Designing an antibody Fv against ribosomal protein uS19

How can a binder cover hydrophobic side chains while also satisfying the charges and backbone groups beside them? This site on small ribosomal subunit protein uS19 from Koribacter versatilis mixes proline, valine and aromatic rings with glutamates and other polar residues, spread over short helices, a strand and loops.

Target sequence: MRSQKKGPFIDTHVLAKIEDMNNRNEKKVVRTWSRRSTIIPEMVGHTLAVHNGKKFIPVYVTENMVGHKLGEFSFTRQFKGHSVKAATETAAKPAR

Starting Fv: VH: QVQLVQSGAEVKKPGASVKVSCKASGYNITDNNMNWVRQAPRQGLEWMGMIYHFSDSTRYAQKFKDRVTMTRDTSTSTVYMELSSLRSEDTAVYYCARAGKERGRGNYIDYWGQGTLVTVSS VL: DIVMTQTPLSLSVTPGQPASISCRSSESLLHSIGNSLLYWYLHKPGQPPQLLIYLASNRFSGVPDRFSGSGSGTDFTLKISRVEAEDVGVYYCMQDFQAPFTFGGGTKVEIK

Modelled complex:
Amino acid sequence: MRSQKKGPFIDTHVLAKIEDMNNRNEKKVVRTWSRRSTIIPEMVGHTLAVHNGKKFIPVYVTENMVGHKLGEFSFTRQFKGHSVKAATETAAKPAR
Amino acid sequence: QVQLVQSGAEVKKPGASVKVSCKASGYNITDNNMNWVRQAPRQGLEWMGMIYHFSDSTRYAQKFKDRVTMTRDTSTSTVYMELSSLRSEDTAVYYCARAGKERGRGNYIDYWGQGTLVTVSS
Amino acid sequence: DIVMTQTPLSLSVTPGQPASISCRSSESLLHSIGNSLLYWYLHKPGQPPQLLIYLASNRFSGVPDRFSGSGSGTDFTLKISRVEAEDVGVYYCMQDFQAPFTFGGGTKVEIK
């Protein structure tokens, strides 16, 4: 079979968990080591805690992240320290 | 150099459909999401939806969900927006607008087409 | 839907003088990673809209440094340090924190 579907790479455990939570209308934080997984539309509104080599960084998925890789948002460096730390500590879901 | 060139102005009757084309050059349309935004006379900008770069999957604003279809043809580097069941309120300039993709910063609309005037009148 | 409110609705500015445009969102645009998902566009007469500022404070390529954005969360400001004739048009803020992406009502800037 030559037909190669141009799908993004997604860790199968991450995909299965997201699908399961969407089917049950659940929003639990999903921990993952898969920095190379692509963010897909089904992930929007979920929080994925992505490992940065030291700890899991909660990443709330927004529409504008779709098509990027999870690891792009799980930073290993401090930005202006307190700003990044404060966002991380509150990052389950931004207040609405 | 990114360019988005849209099809020409159209005049339609209520109840008809319109399909606007947006031909992209200077980049590969499989690399960037494409948005559609409209502006009615003397009104602000209104986002209609988008088509994702990695698939033919779409996200539509709820207001247009039942009447809009966004498609693409990668062989011609062209994105399409079709709006059906037109009403006089659909008279507007329709823009295609690509989303730039910057690592670690997300997608954001950076370049717009020249716009396509669609006039709906009896 | 996130409502975006711009003030003022219009500005008439003497050339060379500063201008300031405010944008307020009905919900926080602050992302968990520290960015605010807020953008400024300029719609000049006879041209498509053009991006000025992304992620609240970053100037897009080719945008003069007289344009600056500031703010976080729900309150944002676009400043033009010295308005020039080429800056005439309608300015829009926009959010892409959640779909549908929404724009402010616009601020018309004119030279007097």

Every gain, loss and neutral effect described here, like every structure, is computed rather than measured. Numbering runs sequentially along each chain, without an antibody numbering scheme. Binder residues are labelled heavy-chain or light-chain, and all others belong to the target. Each mutant is built on and compared with the working design, the best so far, and its mutations carry forward only where stated.

1. Problem: Light-chain D96 in CDR-L3 rests against target N64. What does light-chain D96N do? Solution: It ranks slightly better and is kept. The asparagine still meets N64, which light-chain L37 now touches too. Removing a negative charge may help so near the acidic E63.

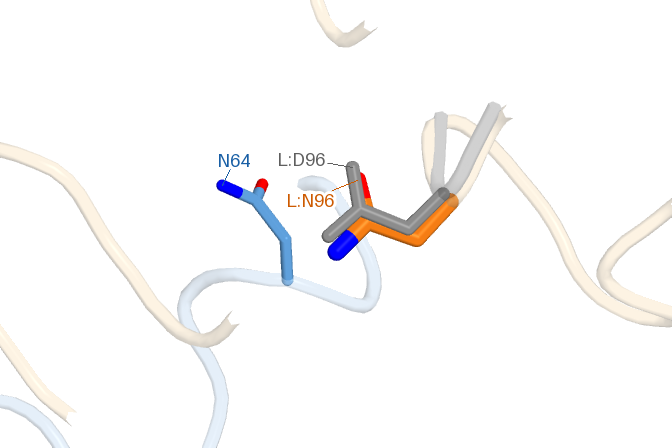
Light-chain D96N beside N64, with the old side chain gray, the new one orange and the target blue. Each close-up shows one of several predicted models, with close polar atoms joined by dashes; the text counts only contacts that most of the models share.

2. Problem: Heavy-chain G100 in CDR-H3 has no lasting contact with the target. Does heavy-chain G100Y matter? Solution: It brings a slight predicted gain and joins the working design. The tyrosine finds no consistent partner either, so the contacts leave the gain unexplained.

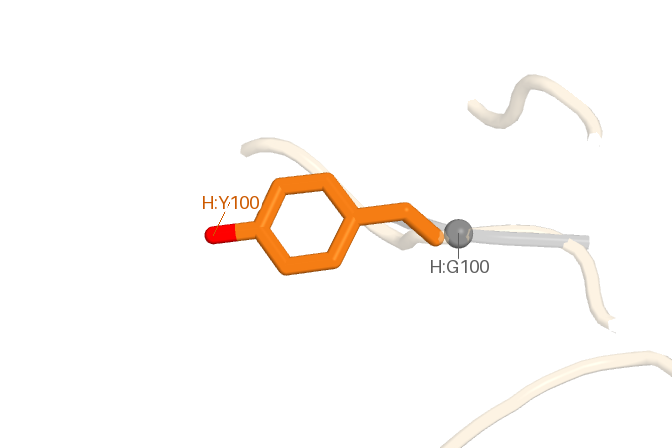
Heavy-chain G100Y, with no target residue near enough to draw.

3. Problem: Light-chain S32 grazes target P58 and Y60, light-chain I33 lies against F73 and F75, and light-chain N96 touches N64 and shares a backbone hydrogen bond with it. How does light-chain S32N+I33N+N96D fare? Solution: It ranks worse. Light-chain N32 bonds to the P58 backbone, but light-chain N33 leaves the phenylalanines and light-chain D96 lacks the backbone bond. Lost hydrophobic contact or the restored charge could be responsible.

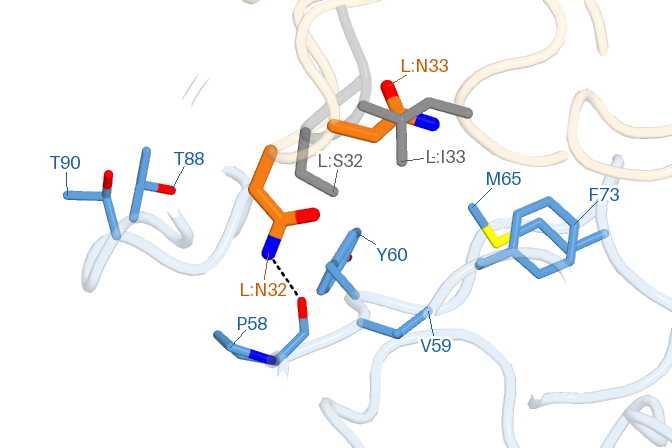
Light-chain S32N+I33N with target P58, V59, Y60, M65 and F73.

4. Problem: Heavy-chain R103 in CDR-H3 leans on target E72. What follows from heavy-chain R103N? Solution: Predicted binding is slightly reduced. Asparagine still reaches E72, but heavy-chain N107 loses its hydrogen bond to H68. A long, positive side chain probably suits this glutamate better.

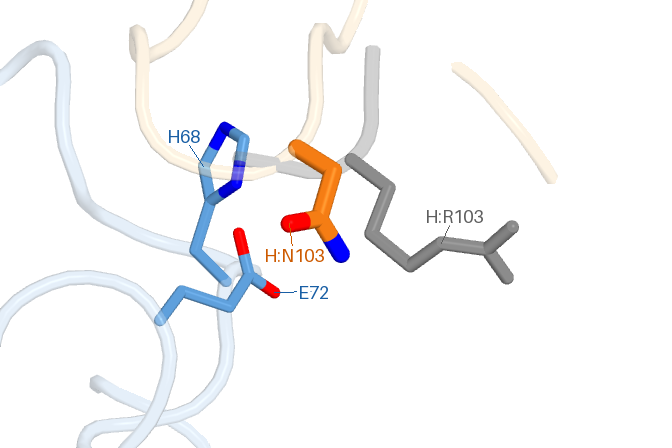
Heavy-chain R103N with target H68 and E72.

5. Problem: Heavy-chain N107 in CDR-H3 hydrogen-bonds to target H68 and to the backbone of N64 and V66. How does heavy-chain N107K compare? Solution: It ranks lower. Lysine keeps the backbone bonds, but the binder shifts, and both this position and heavy-chain G106 lose their bonds to H68. Lysine seems a poor partner for the histidine.

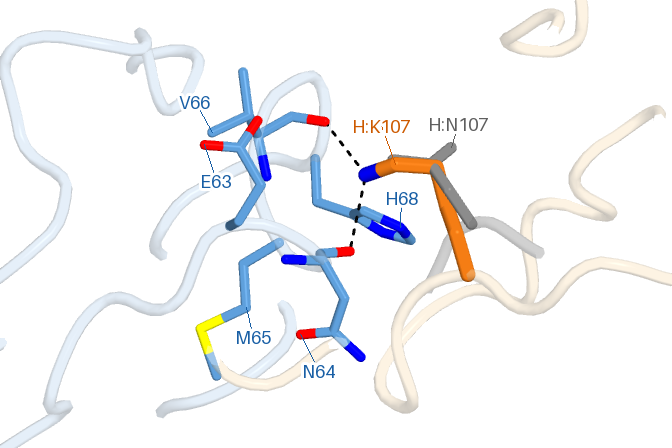
Heavy-chain N107K with target E63, N64, M65, V66 and H68.

6. Problem: Heavy-chain N28 (CDR-H1), heavy-chain S57 (CDR-H2) and light-chain N35 (CDR-L1) all lack persistent target contacts. What comes of heavy-chain N28T+S57R together with light-chain N35Y? Solution: Predicted binding is slightly improved, and all three carry forward. In a shifted pose, the arginine lies against P41 and forms a salt bridge with E42, while the other two remain unengaged. That bridge is a plausible cause, though no mutant isolates it.

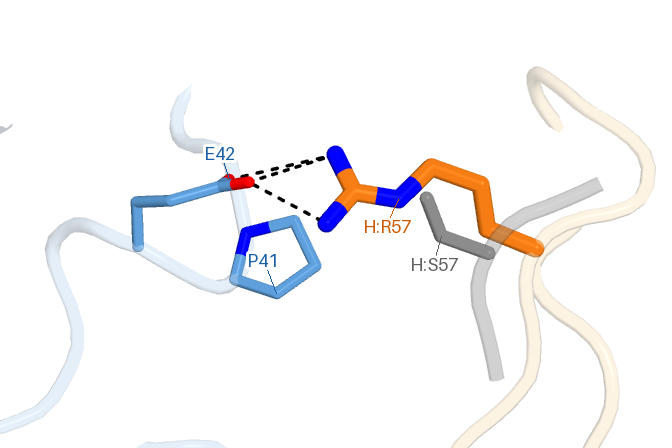
Heavy-chain S57R with target P41 and E42.

7. Problem: Light-chain F97 in CDR-L3 covers target Y60 and T62, and its backbone bonds to that of E63. What is the effect of light-chain F97N? Solution: It is predicted to be about neutral. The ring's contacts go, but the backbone bond survives. As the binder moves, heavy-chain R103 gains a salt bridge with E72, which may compensate.

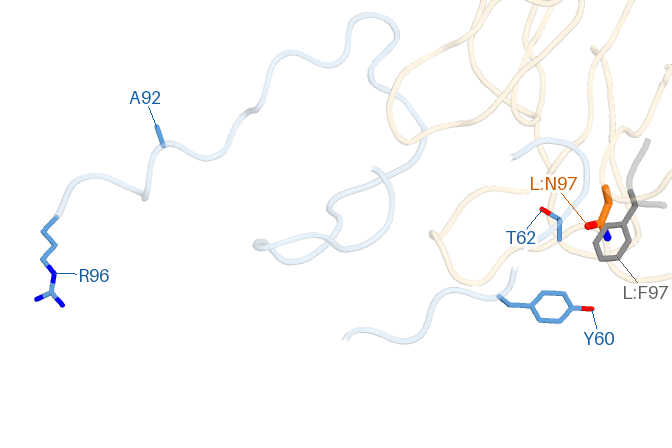
Light-chain F97N with target Y60, T62, A92 and R96.

8. Problem: Heavy-chain K101 in CDR-H3 lies along target H68 and hydrogen-bonds to the G67 backbone. Where does heavy-chain K101L rank? Solution: It ranks lower. Leucine still touches H68, but its side chain cannot donate a hydrogen bond. The pose changes and neighbouring bonds to H68 disappear, suggesting that the lysine's amine helps position the loop.

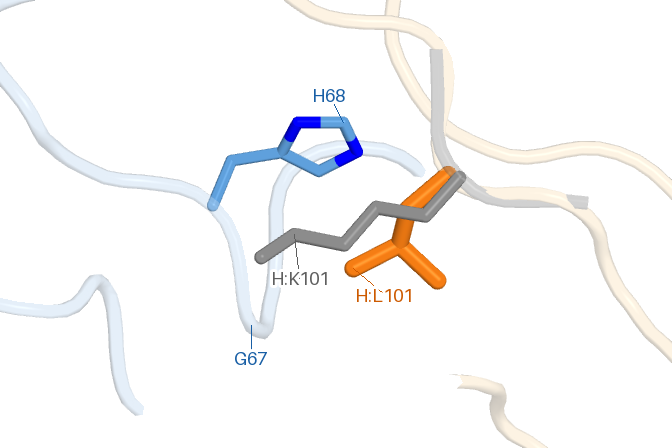
Heavy-chain K101L with target G67 and H68, the old binder superimposed on the new pose.

9. Problem: Heavy-chain Y52 in CDR-H2 sits against target P41 and V66 and hydrogen-bonds to E63. What happens with heavy-chain Y52I? Solution: The result is a predicted loss. Isoleucine preserves the hydrophobic contacts, but the E63 bond vanishes and the binder shifts. Tyrosine probably fits because its ring and hydroxyl serve both kinds of surface.

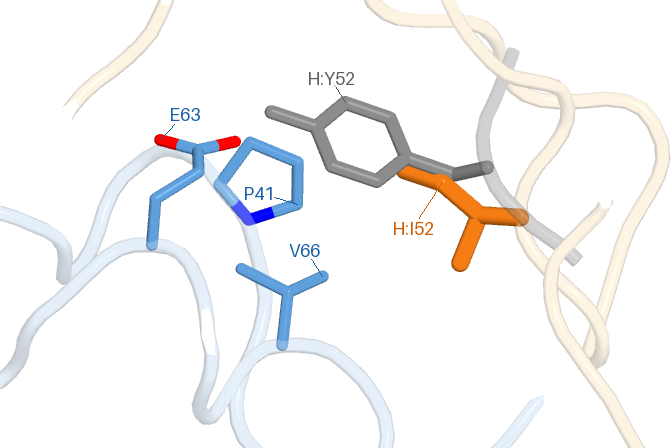
Heavy-chain Y52I with target P41, E63 and V66.

10. Problem: Light-chain N96 rests on target N64. Does the longer amide of light-chain N96Q make a difference? Solution: Predicted binding is essentially unchanged. Glutamine only brushes T62 and N64 in a shifted pose, so being uncharged may matter more here than fitting closely.

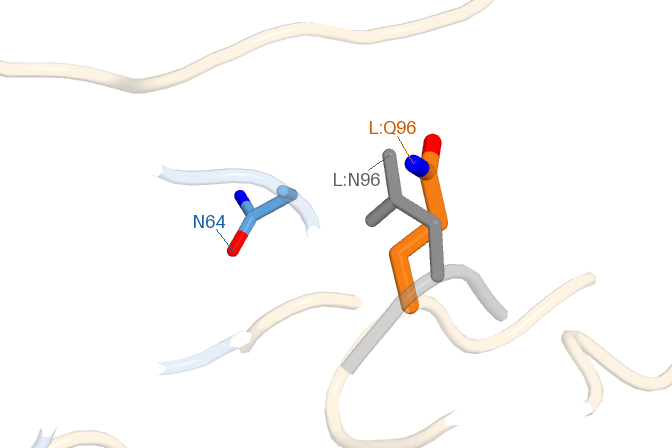
Light-chain N96Q with target N64.

11. Problem: Heavy-chain G104 in CDR-H3 bonds to target E72 through its backbone. What does heavy-chain G104T bring? Solution: It is predicted to be deleterious. Threonine keeps that bond and adds contact with E72, but the pose moves, and heavy-chain G106 and heavy-chain N107 lose their bonds to H68. Glycine may allow a loop shape that a branched residue disturbs.

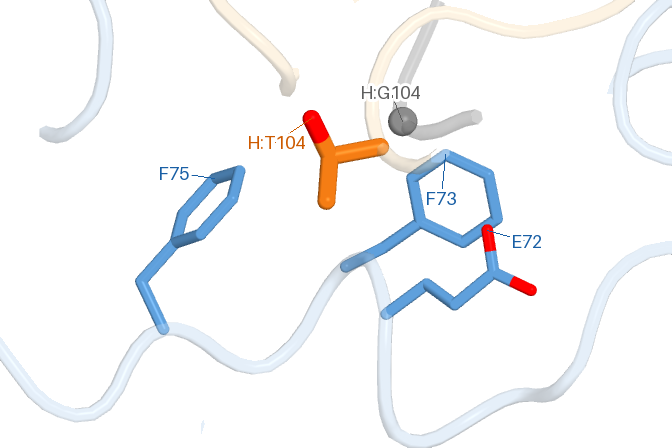
Heavy-chain G104T with target E72, F73 and F75.

12. Problem: Light-chain S32 in CDR-L1 skims the target's P58 to Y60 strand, A87 and A91. How does light-chain S32W perform? Solution: It ranks worse. Tryptophan contacts V59, Y60, F73, A87 and T90 and bonds to the Y60 backbone. However, the binder shifts, breaking the bonds from heavy-chain K101 to G67 and heavy-chain N107 to H68. The local gains apparently come at the expense of CDR-H3.

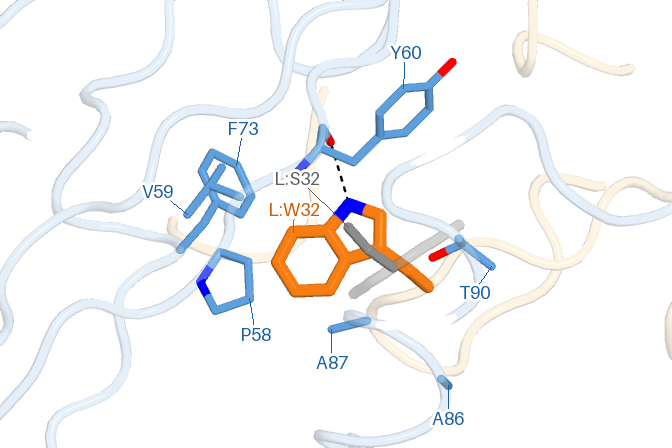
Light-chain S32W with target P58, V59, Y60, F73, A87 and T90.

13. Problem: Light-chain H31 in CDR-L1 presses on target T62 and M65 and hydrogen-bonds to T62 and the Y60 backbone. What results from light-chain H31T? Solution: Predicted binding is improved, and this becomes the working design. Threonine scarcely reaches T62, but light-chain S32 takes over the Y60 bond, light-chain L37 meets T62, and the backbone of heavy-chain R105 bonds to N64. The smaller residue may let the surrounding loops settle.

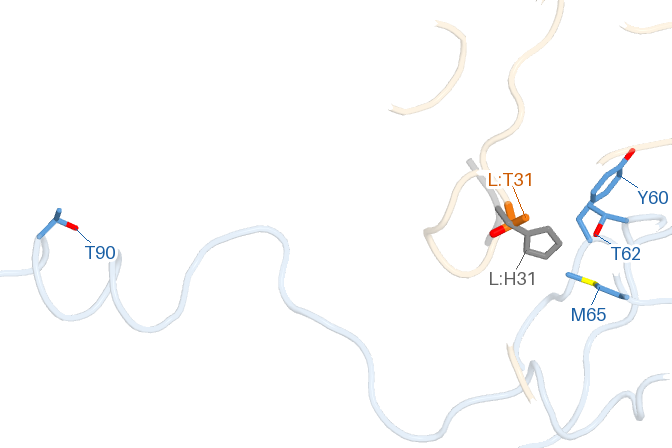
Light-chain H31T with target Y60, T62, M65 and T90.

14. Problem: Light-chain F101 in CDR-L3 abuts target E63. What happens when light-chain F101K puts a positive charge there? Solution: The predicted loss is large. Lysine hardly reaches E63 and forms no salt bridge, heavy-chain M50 also leaves E63, and CDR-H3 loses bonds to H68. The ring probably shapes the space around the glutamate, where a partly buried lysine would be costly.

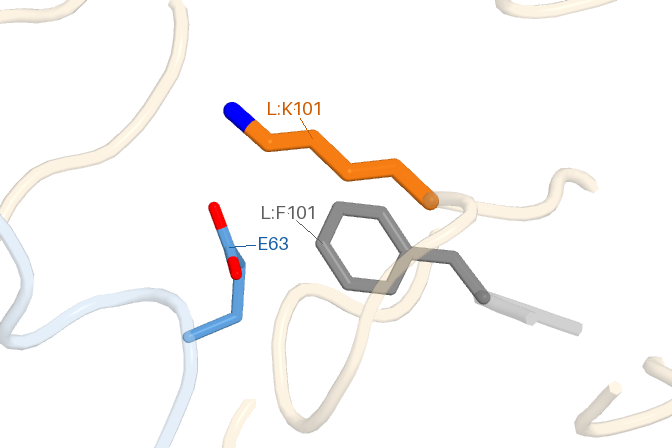
Light-chain F101K with target E63.

15. Problem: Heavy-chain R57 touches target P41 and pairs with E42, light-chain I33 contacts F73 and F75, and light-chain N96 engages N64. How does heavy-chain R57Y with light-chain I33N+N96E fare? Solution: It ranks far worse. Tyrosine keeps P41 and bonds to target R2 but forfeits the salt bridge. Asparagine stays against the phenylalanines, while glutamate only grazes E63 and N64. A less positive binder facing acidic residues is a likely handicap, but the three effects cannot be separated.

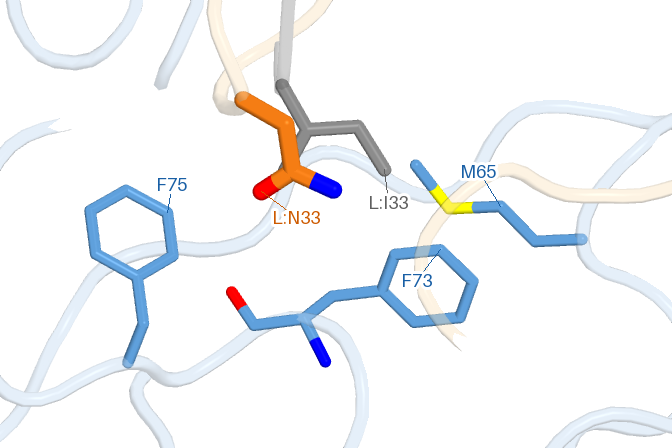
Light-chain I33N with target M65, F73 and F75.

16. Problem: Heavy-chain R103 still lies against target E72. What does heavy-chain R103Y do? Solution: Predicted binding is greatly reduced. No reliable arrangement of the complex emerges, so contacts cannot explain the result. Since asparagine also removes the charge at only slight cost, the ring's bulk may be the trouble.

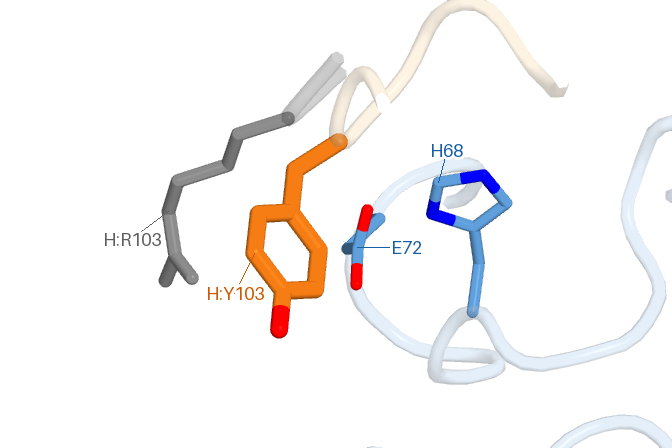
Heavy-chain R103Y with target H68 and E72, the old binder superimposed on the new pose.

17. Problem: Heavy-chain N107 bonds to target H68 and the backbone of N64 and V66. Where does heavy-chain N107H rank? Solution: It ranks about level, and asparagine stays. Histidine hydrogen-bonds to the same target residues. Keeping the H68 bond may be what distinguishes it from lysine.

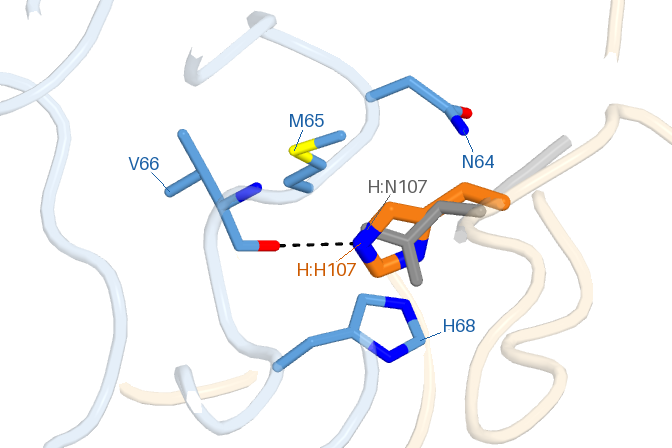
Heavy-chain N107H with target N64, M65, V66 and H68.

18. Problem: Heavy-chain N33 in CDR-H1 makes glancing contact with target V66. What follows from heavy-chain N33I? Solution: It is predicted to be roughly neutral. Isoleucine also only brushes V66, so its hydrophobic surface seems to go unused, while contacts elsewhere are both gained and lost.

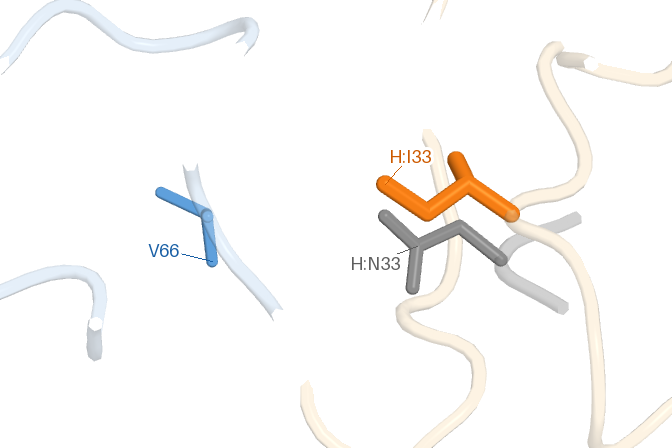
Heavy-chain N33I with target V66.

19. Problem: Light-chain S32 now hydrogen-bonds to the backbone of target Y60. What does light-chain S32N do alone? Solution: Predicted binding is about unchanged, and serine stays. Asparagine bonds to the backbone of both P58 and Y60, suggesting that either small polar residue suits this strand.

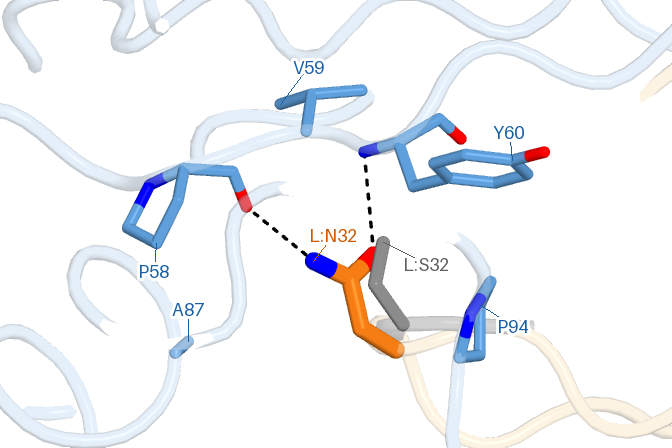
Light-chain S32N with target P58, V59, Y60, A87 and P94, the old binder superimposed on the new pose.

The best design overall is mutant 13, which carries heavy-chain N28T+S57R+G100Y and light-chain H31T+N35Y+D96N. It ranks far better than the starting Fv, and its interface is predicted with confidence.

Final Fv: VH: QVQLVQSGAEVKKPGASVKVSCKASGYTITDNNMNWVRQAPRQGLEWMGMIYHFSDRTRYAQKFKDRVTMTRDTSTSTVYMELSSLRSEDTAVYYCARAYKERGRGNYIDYWGQGTLVTVSS VL: DIVMTQTPLSLSVTPGQPASISCRSSESLLTSIGYSLLYWYLHKPGQPPQLLIYLASNRFSGVPDRFSGSGSGTDFTLKISRVEAEDVGVYYCMQNFQAPFTFGGGTKVEIK

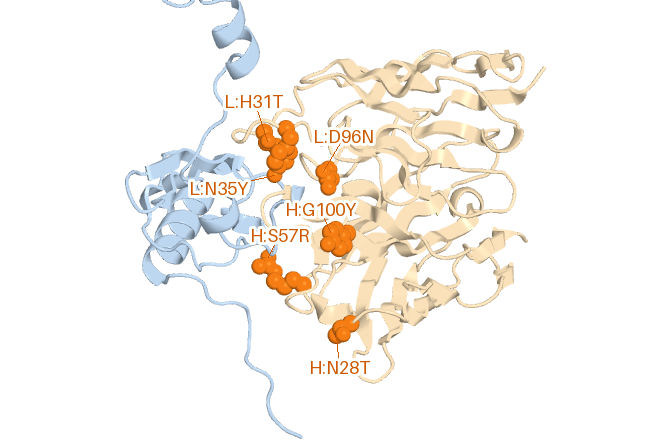
The whole final complex, with the target pale blue, the binder pale orange and side chains that differ from the start as orange spheres.

What does this target want from a binder? The predictions favor a CDR-H3 that hydrogen-bonds along target N64 to H68 and reaches E72. That means lysine at heavy-chain 101, arginine at heavy-chain 103, glycine at heavy-chain 104, and asparagine or histidine at heavy-chain 107. Lost bonds to H68 recur among the lower-ranking mutants.

Around target P41, E63 and V66, the predictions favor aromatic residues, with tyrosine at heavy-chain 52 and phenylalanine at light-chain 101. Heavy-chain R57 pairs with E42, although it is only tested in combination. Heavy-chain M50, heavy-chain F54 and heavy-chain R59 also contact this region but are never varied.

Elsewhere the predictions favor threonine over histidine at light-chain 31, a small polar residue at light-chain 32 and an uncharged amide at light-chain 96. Less certainly, they favor a hydrophobic residue at light-chain 33, facing F73 and F75. They disfavor lysine at light-chain 101 or heavy-chain 107, bulky rings at heavy-chain 103 or light-chain 32, and aliphatic replacements that give up the hydrogen bonds of heavy-chain Y52 or heavy-chain K101.